# Substitutions in a nanobody against a RelE/ParE family toxin

The target was a toxin-antitoxin system toxin of the RelE/ParE family, from Rhizobiaceae.

Target sequence: MKYTVRLSVAAQRDIDALVDYLVVHAGEPVAQAYIDRLQTFLKGFQSFPKRGTVRSEIRDGLRIVGFERSLSIAFTVKGETVYILRVMSGGQELRLYDE

Starting nanobody, numbered sequentially along the chain: EVQLVESGGGVVQPGRSLRLSCAASGFSISDFYMHWVRQAPGKGLEWIGNINDDGTTNYNPSLKSLVTISRDDSTNTLYLQMNSLRAEDTAIYYCARTPWFLQKSPGDIRRALSWGKGTLVTVSS

This is the structural model for those sequences.
């Protein structure tokens, strides 16, 4: 079975800001390599959706998984869809806004 | 190493058809959004169209009737079929890739950080 992976508007904004940061501070080759690895990781949800730590005490069905010890990815699995809620860099507070 | 190599360019007569290829290595083209973009002499970049990771195609409305984008996942090759070529189609043609999660609109190539070197198409009598 192959799950659909969808990003919330907030998650898209999170990643867009990350790309801007990486291009400015690390240059395009480094940013591209990082984004390639992140894409591969996110596509992995299609086959392995129930990753990470369940944090139902914060929000029913919430899961959080780390990526390369630099990002926390907040997501939920509903039916056959993985919904990526936020992609947060270190030190950011978790904000779970639906958009 | 990520590489994109365009081929199939050359001199072609107006009204004829031409098929360009983009050989990709270092990644699977079915995992990314793949784009064709061109630059005519003295002009900016013009997006031609793309093919999404799921195989859906999108085209620049001004070119939609003249072009077809396809890919062959088994050879990791992207194709651009151009028909009814005109002198204004003279350009360097590039392929590029973008991640599937960063595209705000079909023609958004601002996050295309991997590009080929291009292949020149000259439409001339």

All structures and outcomes described here were computed with a structural model and have not been verified by measurement.

## Step 1: K104S

The computed result for K104S, in CDR3, was essentially unaltered binding. K104 had formed a salt bridge with target D16, whereas serine found no lasting partner. The lysine's bridge apparently added little, perhaps because binder R111 also paired with D16. The starting design remained the current lead.

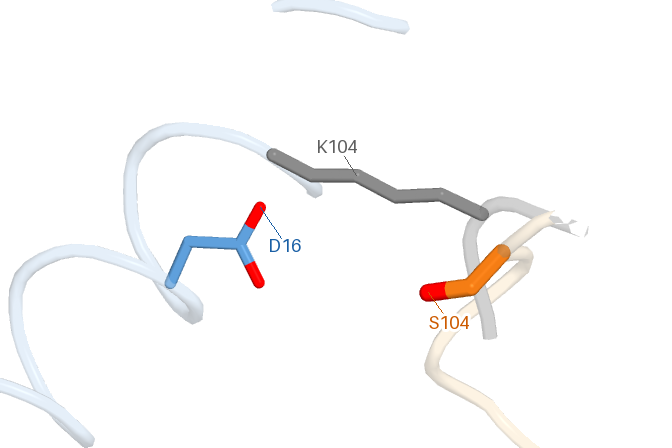
K104S near target D16, with the old side chain in gray, the new one in orange and the target in blue. Here and below, any dashes link polar atoms that lie close in one sampled model; some don't hold up in repeat predictions, and the text doesn't count them.

## Step 2: R97H

With R97H installed in CDR3, the nanobody was predicted to be a far inferior binder, and the substitution was dropped. R97 had formed a salt bridge with D36 on a target helix. Histidine is shorter and mostly uncharged, so it probably could not maintain that pairing, although the variant could not be placed reliably on the target.

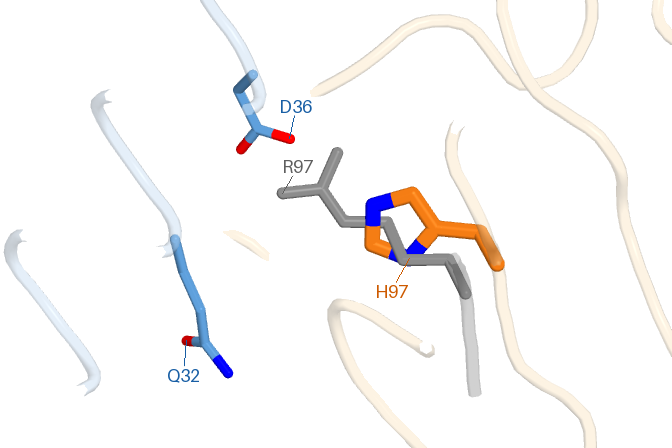
R97H beside target Q32 and D36.

## Step 3: L102K

Against the current lead, L102K in CDR3 was predicted to leave binding about the same. Leucine's hydrophobic contact with target I15 gave way to a salt bridge with target D16. Binder W100 gained hydrogen bonds to target Q39, while binder D31 lost its own, and binder P99 and F101 lost contact with target I35. These changes may have cancelled out, and L102 was kept.

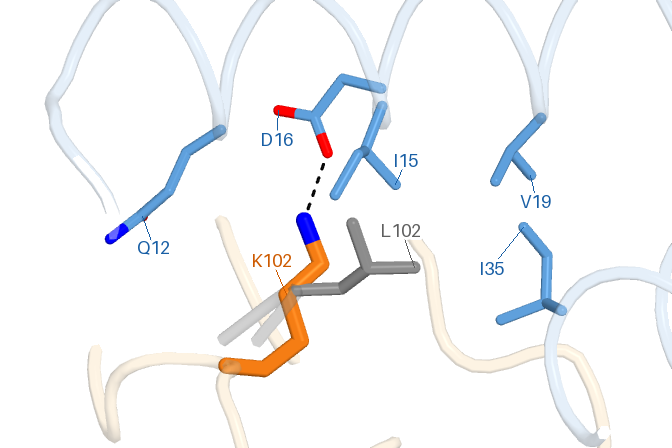
L102K among target Q12, I15, D16, V19 and I35.

## Step 4: F101Q

In terms of modelled binding, F101Q in CDR3 was a large setback and was discarded. The phenylalanine ring had rested against target L7, I15, I35, L38, Q39 and L42, a mostly hydrophobic patch where helices meet a strand. No trustworthy arrangement emerged for the variant. A likely reason is that burying a polar amide there costs hydrogen bonds to water with little in return.

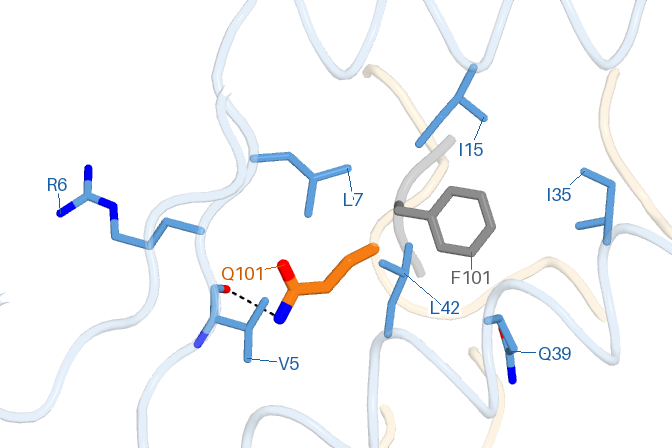
F101Q with target residues including L7, I15, I35, Q39 and L42.

## Step 5: L113I

Binding computed for L113I, in CDR3, was about equal to that of the current lead. Leucine had touched target A31 and Q32, while isoleucine touched target Q32 and D36. This stretch of helix seemed to accept either shape of aliphatic side chain, and L113 stayed.

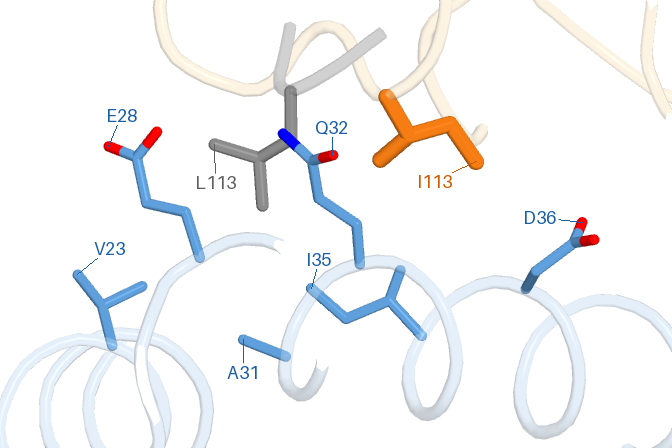
L113I with target residues including A31, Q32 and D36.

## Step 6: K104T

Carrying K104T, the nanobody was expected to be an equivalent binder. Threonine gave up the salt bridge with target D16 and leaned against target Q12 instead. As with serine, losing the lysine's charge had little apparent cost, but the new contact brought no net benefit. The substitution was not adopted.

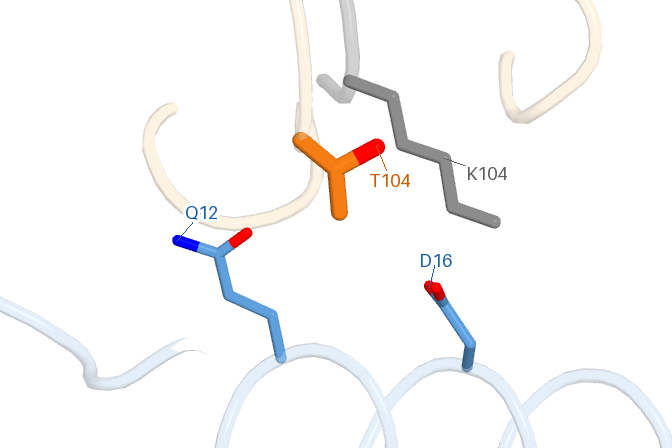
K104T beside target Q12 and D16.

## Step 7: R111N

Compared with the current lead, R111N in CDR3 left predicted binding roughly unchanged. R111 had formed salt bridges with target D16 and D20, hydrogen-bonded to the D16 backbone and lain against target V19. Asparagine offered only a hydrogen bond to D16.

Other residues may have compensated. Although binder K104 lost its salt bridge, binder R110 now paired with target D16, and binder D31 with target K43. R111 was retained.

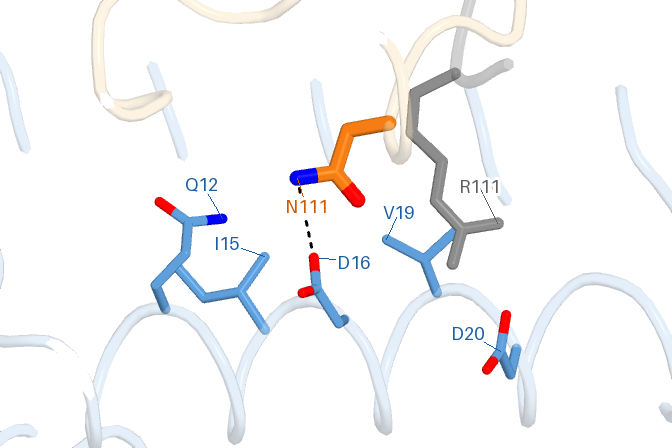
R111N with target residues including D16, V19 and D20.

## Step 8: D31Q

For predicted binding, D31Q in CDR1 was neither a gain nor a loss. Both residues hydrogen-bonded to target Q39 through their own backbone. Such a bond needs no particular side chain, which probably explains the tolerance. The current lead stood.

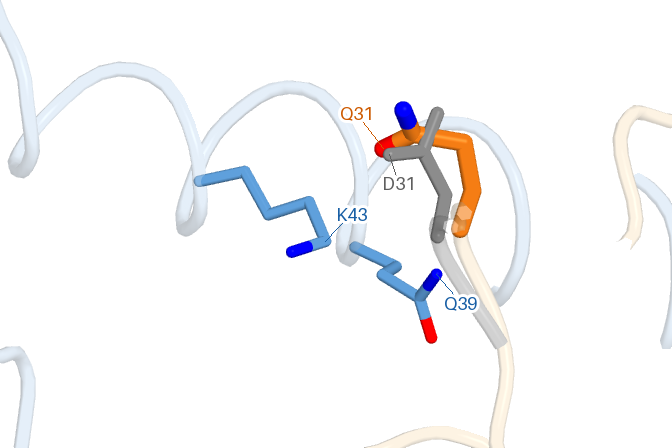
D31Q near target Q39 and K43.

## Step 9: D31M

The calculation for D31M gave much the same binding as the current lead. Methionine preserved the backbone hydrogen bond to target Q39 and also lay against target K43. Touching a flexible lysine evidently added little, and D31 remained.

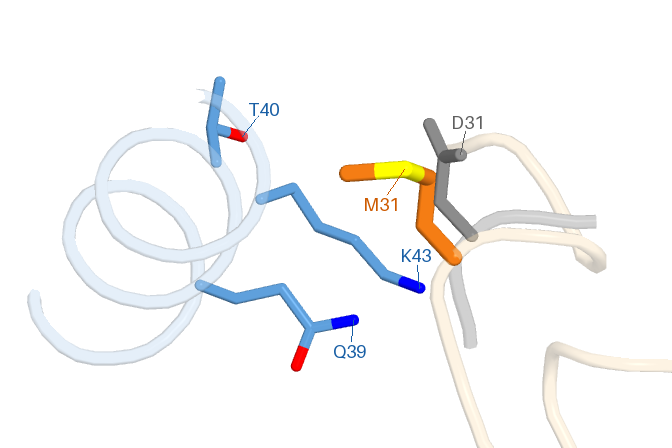
D31M near target Q39, T40 and K43.

## Step 10: R97L

With R97L in place, the nanobody was predicted to bind far more weakly, so arginine stayed. Leucine has neither the charge nor the side-chain hydrogen-bond donors to replace the salt bridge with target D36. That is a plausible cause, though the modelled complex was too uncertain to show what leucine did.

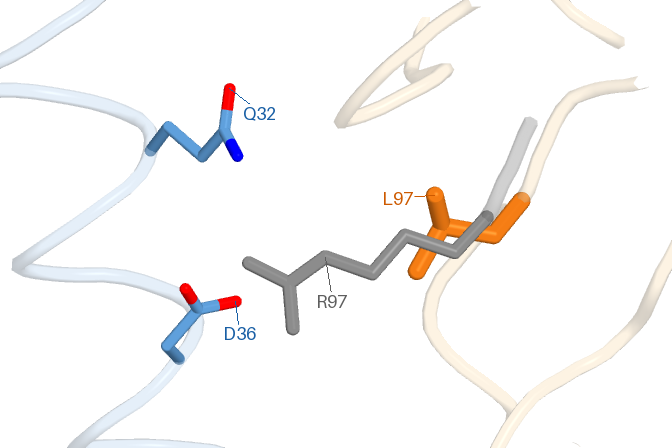
R97L beside target Q32 and D36.

## Step 11: F32S

Relative to the current lead, F32S in CDR1 was expected to make little difference to binding. The ring's contact with target Q39 became a serine hydrogen bond to the same residue. Meanwhile, binder D31 lost its bond to Q39, and binder R111 let go of target D16. An aromatic ring seemed dispensable here, but serine offered no advantage and was not kept.

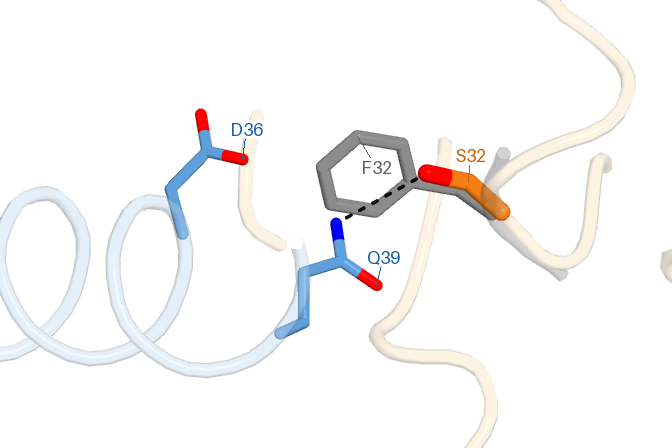
F32S beside target D36 and Q39.

## Step 12: R97Y

In predicted binding, R97Y fell far behind the current lead and was rejected. Once more, the variant's position on the target could not be established. Tyrosine is long and can donate a hydrogen bond, but it is neutral and its ring is rigid, which suggests that size and polarity alone could not replace arginine opposite target D36.

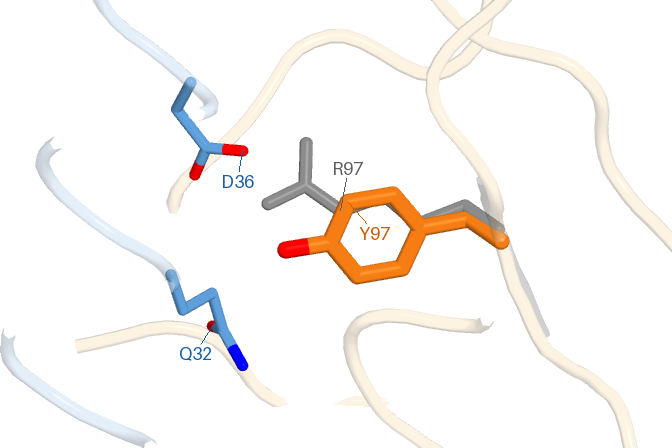
R97Y beside target Q32 and D36.

## Step 13: F101L

The computed effect of F101L was much tighter binding, and this variant became the current lead. Leucine kept the contacts with target I35, L38 and Q39 but no longer reached target L7, I15 or L42. Next door, binder L102 left target I15 and met target I35.

The prediction thus improved even though position 101 touched less of the target. Taken with the glutamine result, this suggests that the patch favored a hydrophobic residue, and that a smaller, nonaromatic one let the loop settle more comfortably.

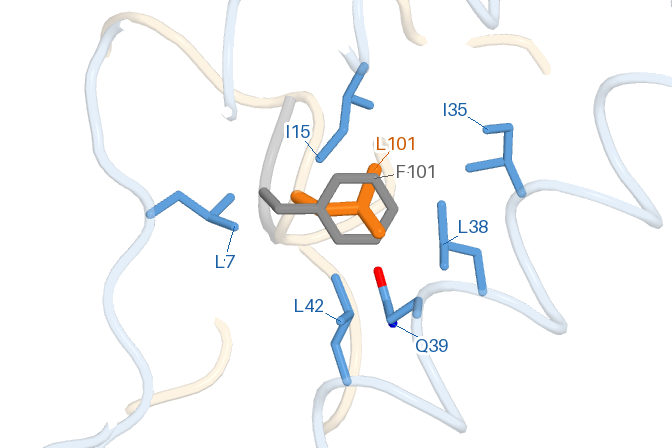
F101L among target L7, I15, I35, L38, Q39 and L42.

## Step 14: K104R

With K104R added to F101L, the nanobody was predicted to be a superior binder, making F101L/K104R the current lead. Arginine kept the salt bridge with target D16, while also resting against target Q12 and hydrogen-bonding to its backbone. Binder R111 lost its own salt bridge with D16.

Target Q12 and D16 lie about one helical turn apart. Arginine's reach and broad guanidinium group probably helped by engaging both, which lysine, serine and threonine had not done.

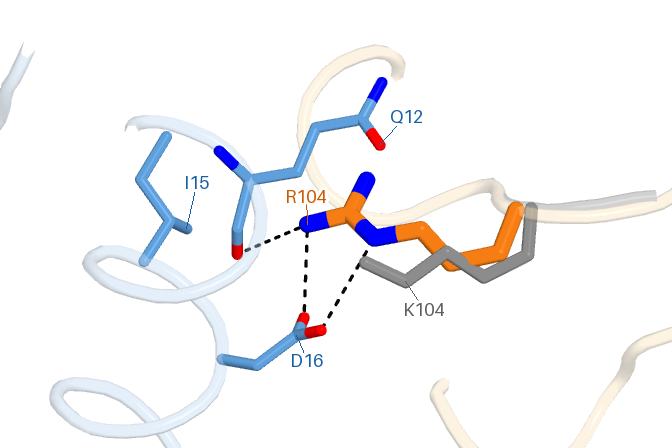
K104R beside target Q12, I15 and D16.

## Step 15: R111L

Against the current lead, R111L was predicted to make a far poorer binder and was set aside. Leucine still touched target V19 but lost the polar links to target D16 and D20, meeting target E28, A31 and Q32 instead. The whole nanobody shifted, breaking the salt bridges from binder R97 to target D36 and from binder D53 to target K43.

Since asparagine had been tolerated, a polar link to D16 may help hold the nanobody in register. That comparison is tentative, because asparagine was tried in the starting design.

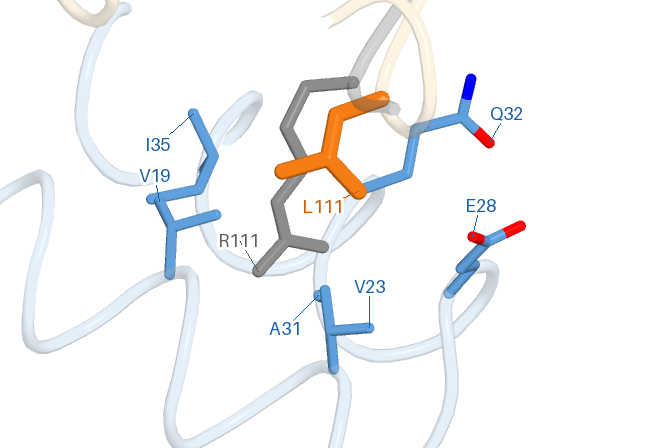
R111L, with the old binder superimposed on the new pose, near target residues including V19, E28, A31 and Q32.

## Step 16: L101F

In terms of expected binding, the reversion L101F was a long stride backward, and leucine was kept. Phenylalanine regained target L7, I15 and L42, but binder L102 lost target V19 and I35, and binder R104 lost its hydrogen bond to the target Q12 backbone. This supported the idea that the ring made its wider contacts at its neighbors' expense.

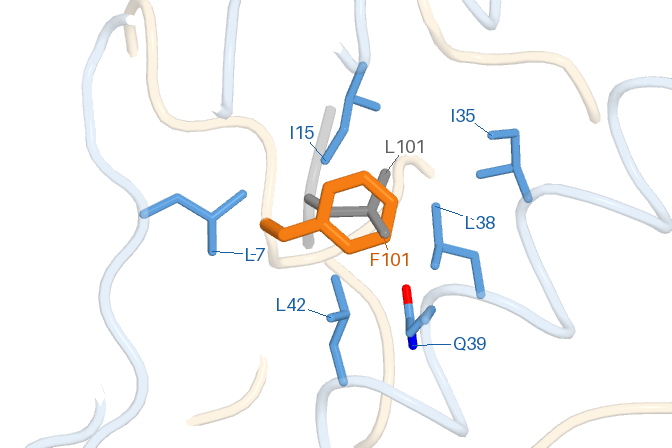
L101F among target L7, I15, I35, L38, Q39 and L42.

## Step 17: R97G

The calculation for R97G gave much weaker binding, so the current lead stood. Glycine made no persistent contact, leaving target D36 without its salt bridge, and binder W100 slipped off target V5. Extra loop flexibility may have contributed, but the feature shared by every replacement at position 97 was the loss of arginine's positive charge.

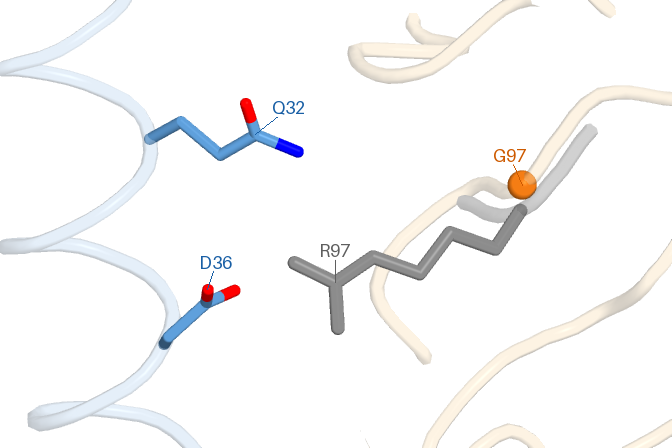
R97G beside target Q32 and D36.

## Step 18: D53E

With D53E installed in CDR2, the nanobody was modelled as a comparable binder. Aspartate had formed a salt bridge with target K43, whereas the longer glutamate only grazed it. That close pairing probably contributed little, as is common for salt bridges exposed to water. D53 was retained.

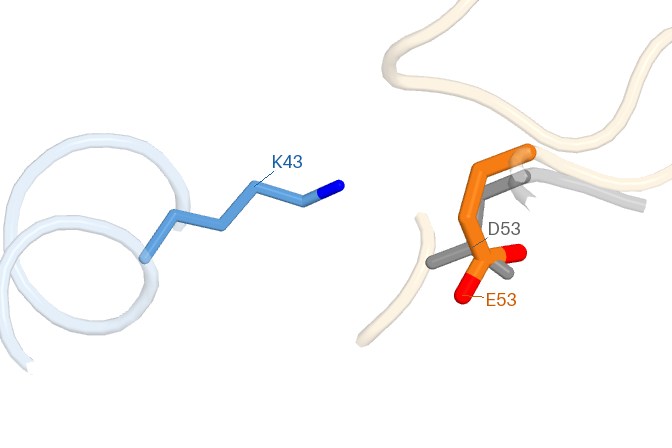
D53E near target K43.

## Step 19: R104Y

Set against the current lead, R104Y was predicted to leave a far weaker binder and was not adopted. Tyrosine preserved the contact with target Q12 and the hydrogen bond to its backbone, but lost the salt bridge with target D16. Binder R111 regained a bridge to D16 without rescuing the result. Arginine's advantage therefore seemed to depend on combining charge with its hold on Q12, though the bulky ring may also have fitted poorly.

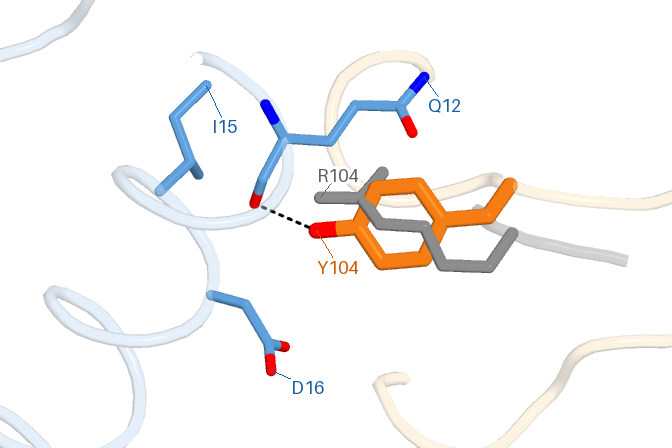
R104Y beside target Q12, I15 and D16.

## The resulting design and what the target favors

The best design was F101L/K104R. It was predicted to bind far better than the starting nanobody, with moderate confidence in its modelled interface.

Final sequence: EVQLVESGGGVVQPGRSLRLSCAASGFSISDFYMHWVRQAPGKGLEWIGNINDDGTTNYNPSLKSLVTISRDDSTNTLYLQMNSLRAEDTAIYYCARTPWLLQRSPGDIRRALSWGKGTLVTVSS

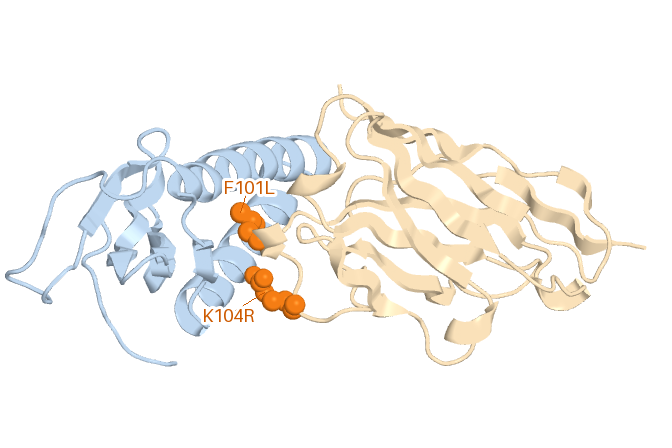
The final complex, with the target in pale blue, the binder in pale orange and the F101L and K104R side chains as orange spheres.

The predictions favor an interface carried mainly by CDR3, with a hydrophobic center. At binder position 101, they prefer leucine against target I35, L38 and Q39. Beside it, binder P99 and L102 meet target I35, and binder W100 covers target V5, L7, Q39, L42 and K43, although P99 and W100 were never substituted.

Around that center, the predictions favor arginines facing the target's acidic helix residues: binder R97 for target D36, and binder R104 for target D16 together with Q12. Binder position 111 appears to need a polar side chain that reaches target D16. Binder positions 31, 32, 53, 102 and 113 tolerated the substitutions tried but gained nothing from them. The choices to avoid are an uncharged residue at 97, glutamine or the bulkier phenylalanine at 101, tyrosine at 104 and leucine at 111.